Researcher: The target is the FAS1 domain of aurofusarin biosynthesis cluster protein S from Gibberella zeae: NLTVWEVLSNDDRVSKFVDVIGKLPDIVRGLSAPQARFTVYAPVNEAFDSFYFPPDPPPFFGLFIAGCHMGPGPVPAERLPSMGTVSSFVNGDIFFTYKQRISVQKDKSGLTLNRAARVLPVNASQSIAVNGFVHHIDTVL

The starting binder is a nanobody: DVQLVESGGGLVQPGGSLRLSCAASGFTFLLYTMGWFRQAPGKEREFIGAITALFGFTYYAVSEKGRFTISRDNSKNTLYLQMNSLRPEDTAVYYCAARRYDTKPIREENFEYWGQGTLVTVSS

Here is the predicted structure of the unmutated complex.
């Protein structure tokens, strides 16, 4: 059974996202921790075609991208349609204030995050990990 | 098994600087949000700030981040509080605290583990 980091690392469809995360040692260690419970909303490589990566990004850029695409707690694929919103590590409810959460929209053609990113079909080996879940999306959040 | 041990307190003159440390053991430090609190004599315990699990985002109560800086070193399981431009009203026992990451607000009642405190005295 694989961790979230291993599921992501073994999946060539998300290799650009993995390159971003792989430069963040603490995040890799967190995604590799068997006692953790995370959900990752990983953009597929094609999602980066419409996303501008600055050529010399600021020091926090990768960490911010990572935090926008991950959240605490397990969110399996069958729960996602019923949730309305899910948490990310950037938008957590740190101080009793309403936080902007990742919104979940359901329509006839499937699920969309933040009214823009389509959740894509995946098999169990691309999604289920011992320490969380991975979902594929077609747009950077 | 869980321990949080503060150190670095002591007597410092007004305008001085002090760095407090909190050594953590007995839990997976990376997966815990860490906070600093203080309690001045005769007053209720006051939240200073926190630094989140995994991503290390910081939050400072009452906008005090200009004088105080929270950091963590996940490789050493250590939390830090850098205090600059100290004033006599900063005299207090300083506590570190830990809570598991989750979606609950960062408030005193949601912190699971607490250190015993280290005294900081700011006086001529």
């Amino acid at each position: 059974n694989l961790t979230v980091w291993e599921v992501l690392s073994n999946d060539d469809r998300v290799s650009k996202f993995v390159d971003v995360i792989g430069k963040l040692p603490d995040i890799v260690r967190g995604l590799s921790a068997p006692q953790a419970r995370f959900t990752v909303y990983a953009p597929v490589n094609e999602a980066f075609d419409s996303f501008y990566f600055p050529p010399d990004p600021p020091p926090f850029f990768g960490l911010f991208i990572a935090g926008c695409h991950m959240g605490p707690g397990p969110v399996p694929a069958e729960r996602l349609p019923s949730m309305g919103t899910v948490s990310s590590f950037v938008n957590g409810d740190i101080f009793f204030t309403y936080k902007q959460r990742i919104s979940v929209q359901k329509d006839k053609s499937g699920l969309t995050l933040n009214r823009a990113a389509r959740v894509l079909p995946v098999n169990a080996s691309q999604s289920i990990a011992v320490n969380g879940f991975v979902h594929h999306i077609d747009t950077v959040l | 098994d869980v321990q949080l041990v503060e150190s670095g307190g002591g007597l410092v003159q007004p305008g001085g600087s002090l760095r407090l440390s909190c050594a953590a053991s007995g839990f997976t430090f990376l997966l815990y949000t860490m906070g600093w609190f203080r309690q001045a004599p005769g007053k209720e315990r006051e939240f200073i700030g926190a630094i989140t699990a995994l991503f290390g985002f910081t939050y400072y109560a009452v906008s005090e981040k200009g004088r105080f800086t929270i950091s963590r070193d996940n490789s050493k399981n250590t939390l830090y509080l850098q205090m600059n431009s100290l004033r006599p009203e900063d005299t207090a026992v300083y506590y570190c605290a830990a809570r598991r990451y989750d979606t609950k607000p960062i408030r005193e009642e949601n912190f699971e583990y607490w250190g015993q405190g280290t005294l900081v005295t700011v006086s001529s």

Where does it sit?

Modeller: Against helices bearing target Ile27 and Leu63, strands bearing Phe38 and Pro72, and loops bearing Gln35, Phe89 and Phe95. All structures and binding changes here are computed predictions, not observations. Numbering is sequential along each chain, with no antibody scheme.

Researcher: Binder Pro105, in CDR3, grazes target Ile94 and Phe96. Would a mutant with glutamate in place of Pro105 beat its parent, the best design so far?

Modeller: Probably not; it is predicted to fall short. Its placement is uncertain, so contacts offer no explanation, though proline may help shape the loop.

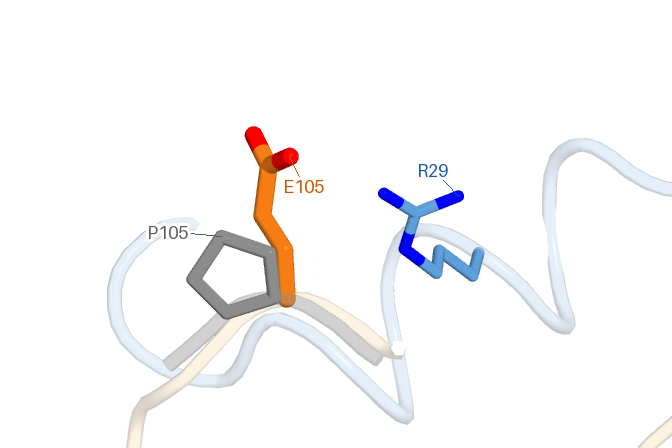
Glutamate in place of binder Pro105, with the old side chain gray, the new orange and target Arg29 blue. Each close-up shows one of several predicted models, with close polar atoms joined by dashes; the text counts only contacts that most of the models share.

Researcher: Binder Leu31, in CDR1, rests against target Gln35, Ala36 and Phe38. What would you anticipate from tyrosine in place of Leu31?

Modeller: A decline in predicted binding. No reliable pose emerges; perhaps the ring is too bulky.

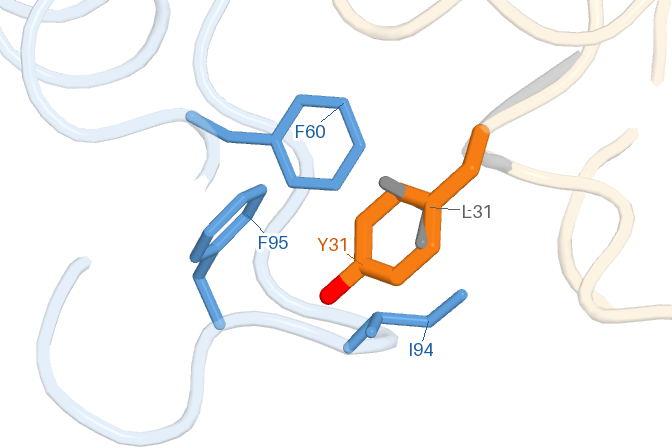
Tyrosine in place of binder Leu31, with target Phe60, Ile94 and Phe95.

Researcher: With valine in place of that same Leu31, do we lose affinity?

Modeller: Yes, predicted affinity falls, again without a dependable pose. Valine is shorter and branches nearer the backbone, so leucine's shape may matter beyond its hydrophobicity.

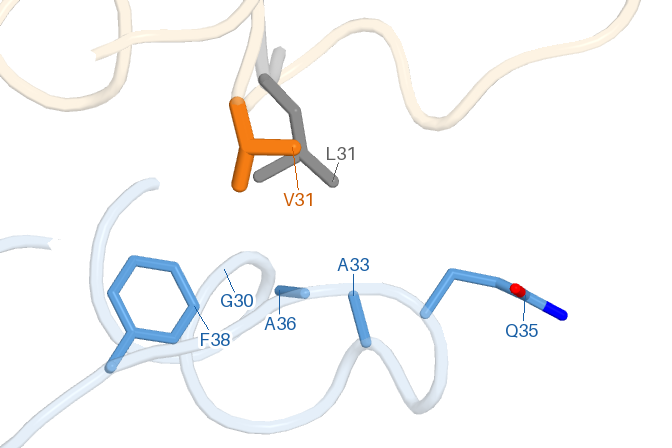
Valine in place of binder Leu31, with target Gln35, Ala36 and Phe38.

Researcher: In CDR2, Leu54 touches target Ile27, Phe38 and Phe89, while binder Tyr59 touches target Phe95. Does isoleucine in place of both undermine the parent?

Modeller: Yes, it undermines modelled binding. The mutant cannot be placed reliably, and neither edit can be blamed alone.

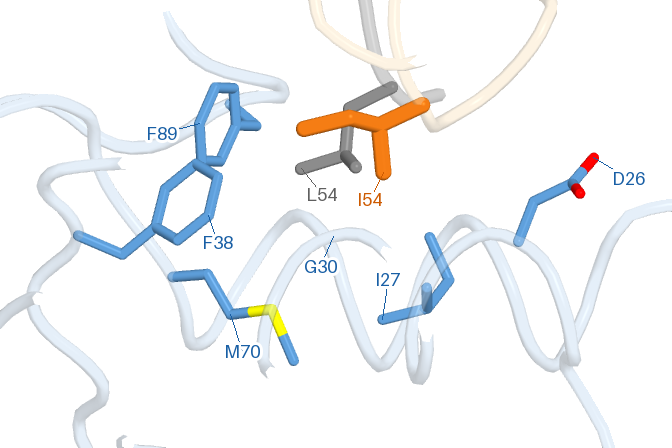
Isoleucine in place of binder Leu54, with target Ile27, Phe38 and Phe89.

Researcher: CDR1's Leu30 lies against target Asp26 and Arg29. Is arginine in place of Leu30 better, worse or the same?

Modeller: Worse, by prediction. The pose is unresolved, but repulsion from target Arg29 could contribute.

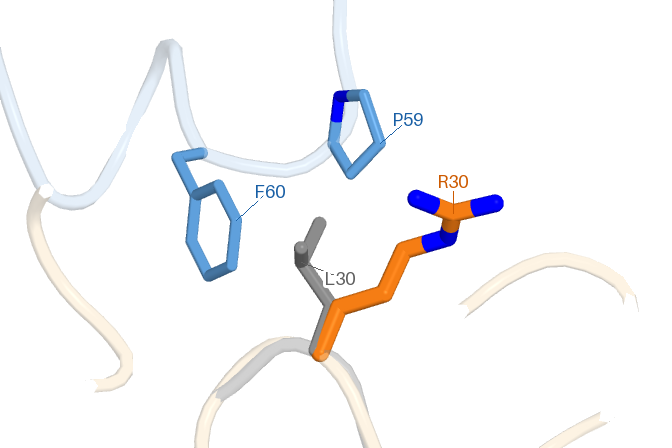
Arginine in place of binder Leu30, with target Pro59 and Phe60.

Researcher: CDR3's Thr103 brushes target Pro72, Ser87 and Asp93. Does glutamate in place of Thr103, together with isoleucine in place of Leu30, make the binder stick better?

Modeller: Yes, predicted binding improves, and this mutant becomes the parent. Glu103 forms a salt bridge with target Arg101, a hydrogen bond to Ser87 and a backbone hydrogen bond to Lys99. Binder Ile30 retains target Asp26, and binder Leu54 gains target Gly30. The charge pairing plausibly helps, though the edits' contributions aren't separated.

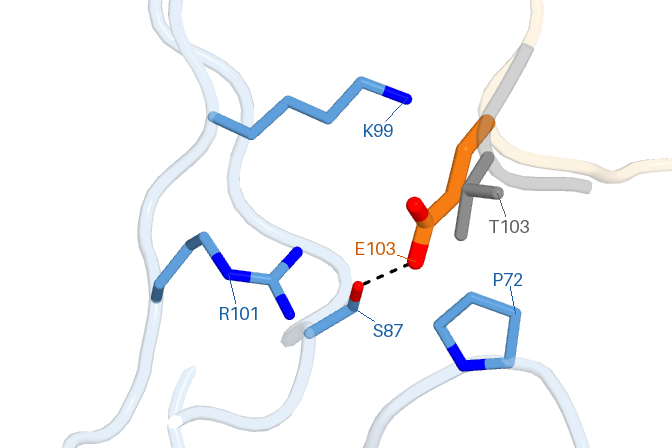
Glutamate in place of binder Thr103, with target Ser87, Lys99 and Arg101.

Researcher: Given those polar contacts, would proline in place of Glu103 beat the new parent?

Modeller: Probably not; it is expected to fall slightly short. The binder sits differently, with Pro103 against target Pro59. Proline has neither a charge nor a backbone hydrogen to donate, which may account for the small cost.

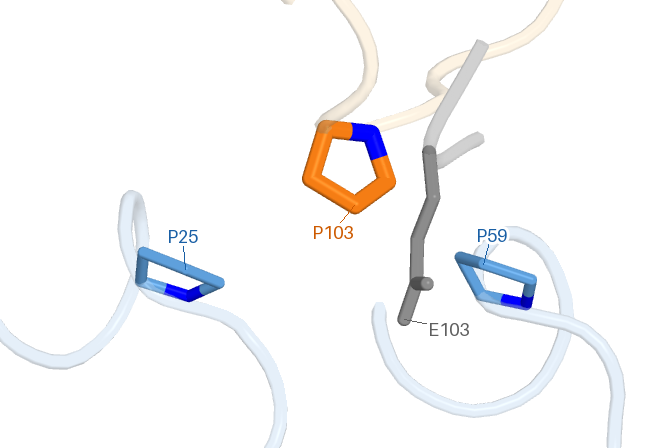
Proline in place of binder Glu103, with target Pro25 and Pro59.

Researcher: Binder Leu31 now touches target Ala33, Gln35, Ala36 and Phe38. CDR3's Tyr101 hydrogen-bonds to target Arg37's backbone and contacts Phe38, Pro72 and Phe89. What would you expect from phenylalanine in place of Leu31 plus glutamine in place of Tyr101?

Modeller: A predicted decline. In an altered pose, Phe31 meets target Ile27, Gly30, Phe38 and Phe89, while binder Gln101 hydrogen-bonds to target Asn91's backbone. Either added bulk or the lost tyrosine ring could be responsible.

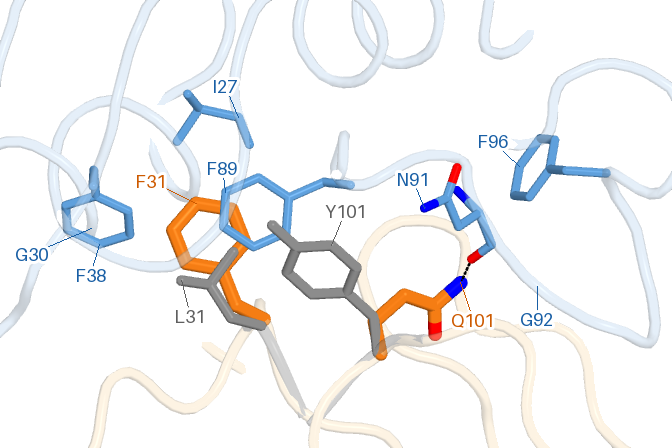
Phenylalanine in place of binder Leu31 and glutamine in place of Tyr101, with target Ile27, Phe38, Phe89 and Asn91.

Researcher: Binder Glu103 engages target Ser87, Lys99 and Arg101. With aspartate in place of Glu103, do we lose affinity?

Modeller: No, predicted affinity is kept, and the parent stays. Aspartate preserves the bonds to target Ser87 and Arg101, suggesting that the acidic group matters more than its reach.

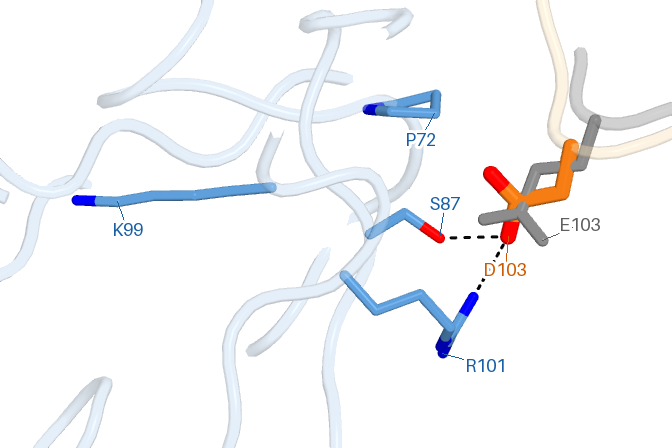
Aspartate in place of binder Glu103, with target Ser87, Lys99 and Arg101.

Researcher: CDR3's Ile106 leans on target Phe96. Does tryptophan in place of Ile106 undermine the parent?

Modeller: No, it is predicted to keep pace, though it isn't retained. The pose changes and tryptophan finds no lasting partner, so its extra surface apparently adds nothing.

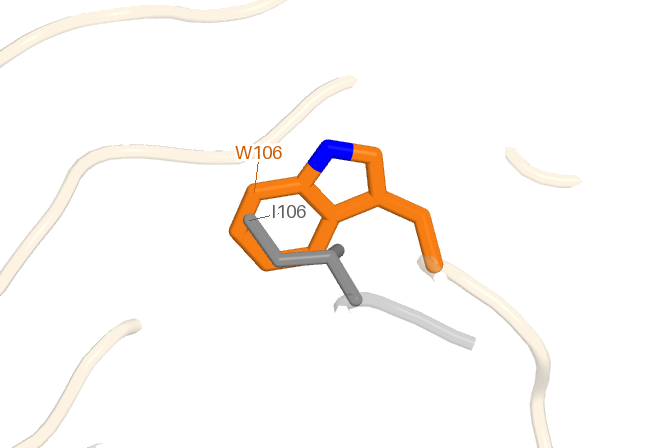
Tryptophan in place of binder Ile106, with no target residue near enough to draw.

Researcher: CDR3's Lys104 just reaches target Lys99. Is isoleucine in place of Lys104 better, worse or the same?

Modeller: The same in the predictions, so the parent stands. Isoleucine only skims target Phe96, probably burying little. Binder Ile106 gains a backbone hydrogen bond with target Phe95, without evident benefit.

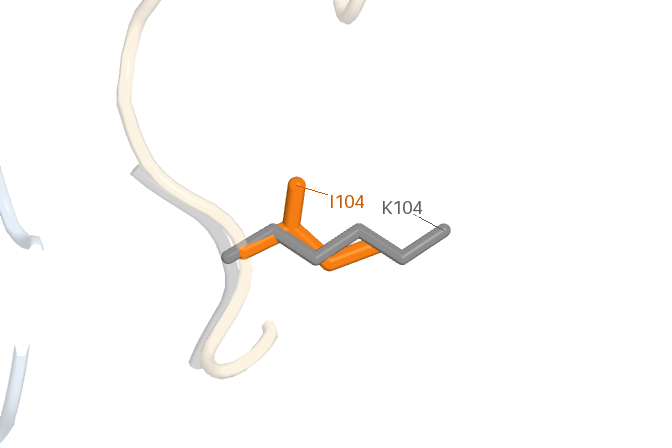
Isoleucine in place of binder Lys104, with no target residue within drawing range.

Researcher: Binder Tyr59 now only grazes target Asn91. Does leucine in place of Tyr59 make it stick better?

Modeller: No, computed binding stays roughly where it was. Leucine contacts target Asp93, Ile94 and Phe95, but binder Leu54 loses target Ile27, possibly offsetting that. Tyrosine stays.

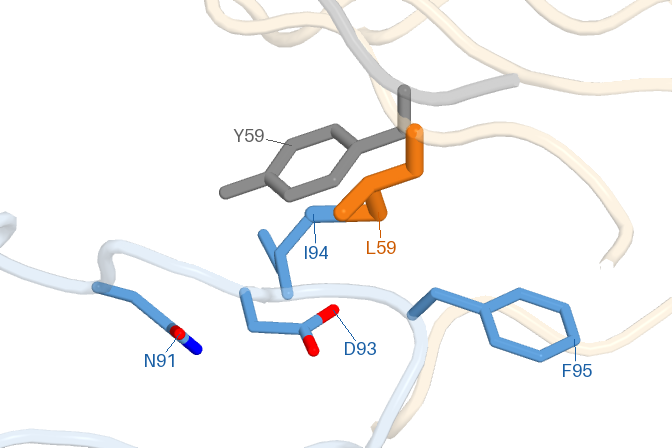
Leucine in place of binder Tyr59, with target Asn91, Asp93, Ile94 and Phe95.

Researcher: Would phenylalanine in place of that lightly engaged Tyr59 beat the parent?

Modeller: Probably not; they are predicted to be even, and the parent remains. Phe59 meets target Phe96, and binder Phe57 gains target Val90 and Phe95. However, binder Leu31 and Leu54 both leave target Phe38, so packing seems merely redistributed.

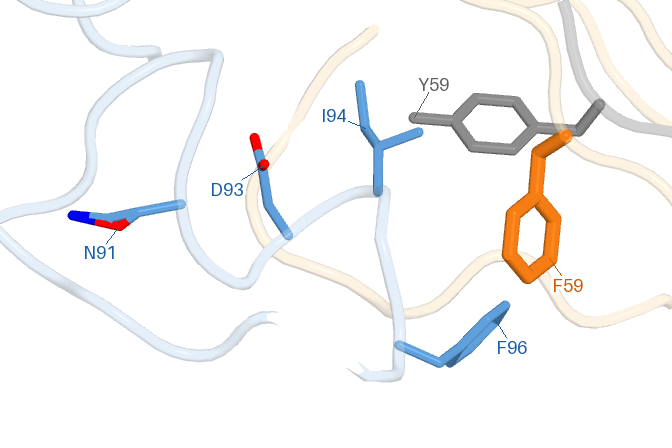
Phenylalanine in place of binder Tyr59, with target Asn91 and Phe96.

Researcher: What would you anticipate from glutamate in place of Lys104, which brushes target Lys99?

Modeller: An improvement in predicted binding, making this the parent. Glu104 has no consistent partner, though binder Glu103 gains target Pro72. Since neutral isoleucine changed little, the benefit may come from adding negative charge near target Lys99 and Arg101.

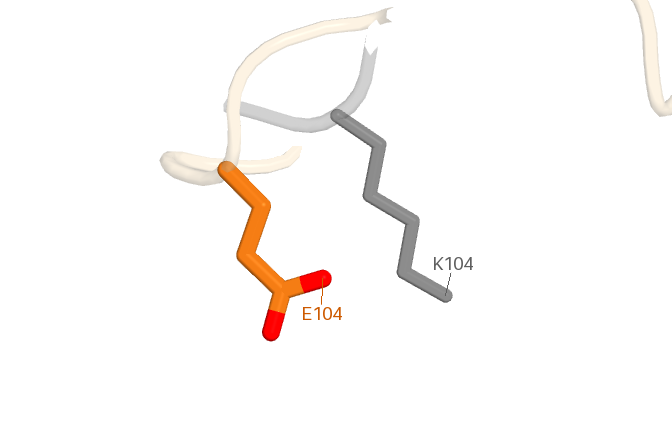
Glutamate in place of binder Lys104, with no target residue close enough to show.

Researcher: CDR3's Arg100 hydrogen-bonds to target Gln35's backbone. With leucine in place of Arg100, do we lose affinity?

Modeller: No, modelled affinity holds, though the edit isn't carried forward. Leucine makes no persistent contact, suggesting that hydrogen bond is dispensable.

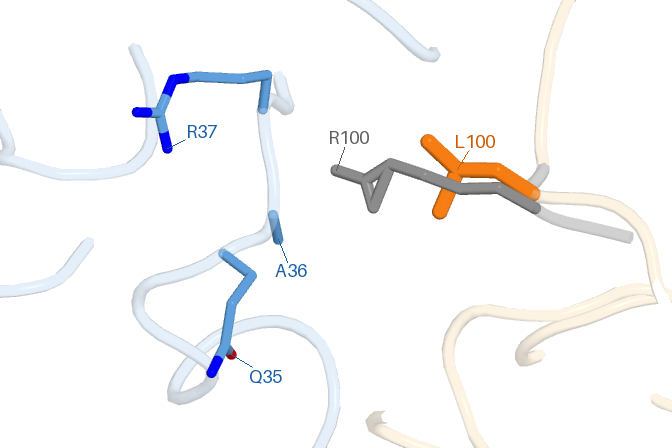
Leucine in place of binder Arg100, with target Gln35, Ala36 and Arg37.

Researcher: CDR2's Thr52 sits against target Phe96. Does tyrosine in place of Thr52 undermine the parent's binding?

Modeller: No, it is predicted to build on it, and this becomes the parent. Tyr52 has no regular target partner, but binder Phe57 gains target Phe60, Ile94 and Phe95. Tyrosine may act indirectly, positioning that ring among hydrophobic side chains.

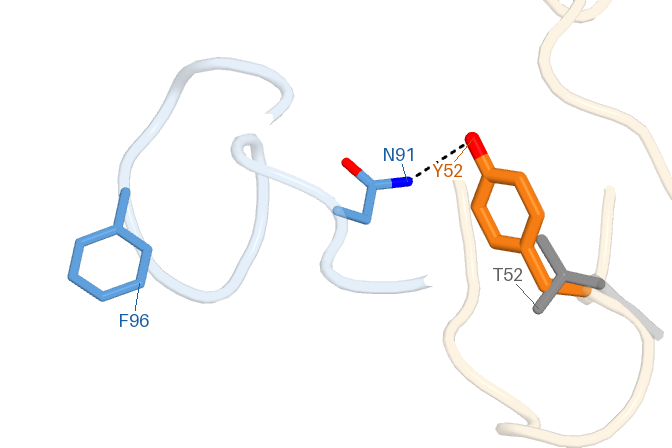
Tyrosine in place of binder Thr52, with target Asn91 and Phe96.

Researcher: Is serine in place of that unpartnered Tyr52 better, worse or the same?

Modeller: Probably worse, though the prediction leaves doubt. Serine also lacks a partner, and binder Phe57 loses those new contacts, consistent with a supporting role for tyrosine's bulk.

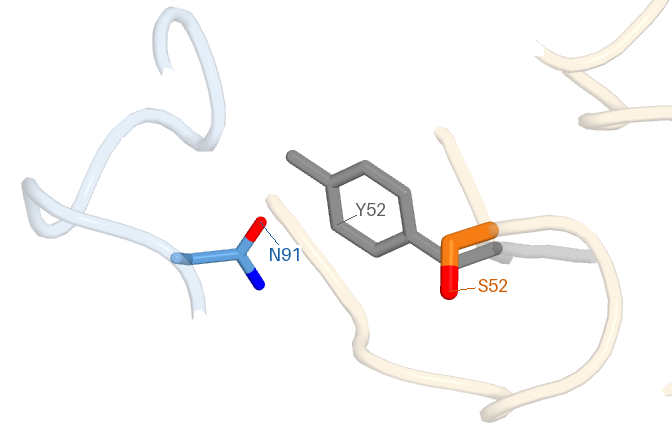
Serine in place of binder Tyr52, with target Asn91.

Researcher: Binder Phe57 touches target Phe60, Ile94 and Phe95; binder Tyr101 still engages target Arg37, Phe38, Pro72 and Phe89. Does isoleucine in place of Phe57, with alanine in place of Tyr101, make it stick better?

Modeller: No, predicted binding is far worse, and no trustworthy pose emerges. Removing both rings probably strips packing from two hydrophobic patches, though each edit's share is unknown.

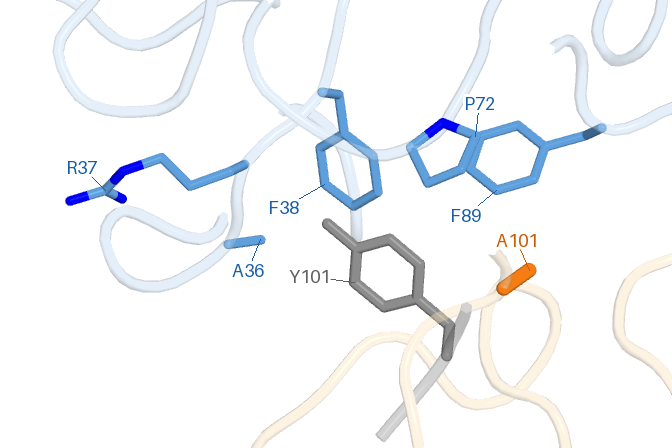
Alanine in place of binder Tyr101, with target Arg37, Phe38, Pro72 and Phe89.

Researcher: Which design is best overall?

Modeller: The one carrying Ile30, Tyr52, Glu103 and Glu104: DVQLVESGGGLVQPGGSLRLSCAASGFTFILYTMGWFRQAPGKEREFIGAIYALFGFTYYAVSEKGRFTISRDNSKNTLYLQMNSLRPEDTAVYYCAARRYDEEPIREENFEYWGQGTLVTVSS

It is predicted to bind far better than the start, with moderate confidence in its interface.

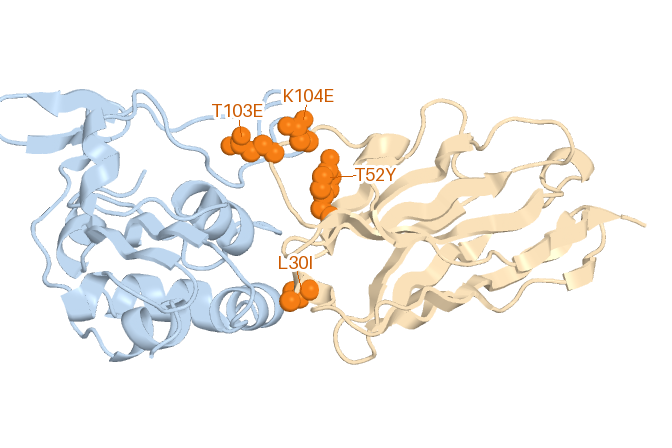
The whole final complex, target pale blue and binder pale orange, with side chains that differ from the start as orange spheres.

Researcher: What does this target want from a binder?

Modeller: The predictions favor hydrophobic packing with acidic residues alongside. Binder Leu31, Leu54 and Tyr101 cover target Phe38 and its surroundings. Binder Phe55 lies against the target's helices, and binder Phe57 meets target Phe60, Ile94 and Phe95, perhaps supported by binder Tyr52. At binder position 103, either acidic side chain pairs with target Ser87 and Arg101, and glutamate is favored at 104. Binder positions 59, 100 and 106 tolerate the single edits tried.

In the binder, the predictions discourage arginine at 30, tyrosine or valine at 31, glutamate at 105, proline at 103 slightly, and probably serine at 52. Above all, they warn against removing the rings of Phe57 and Tyr101 together.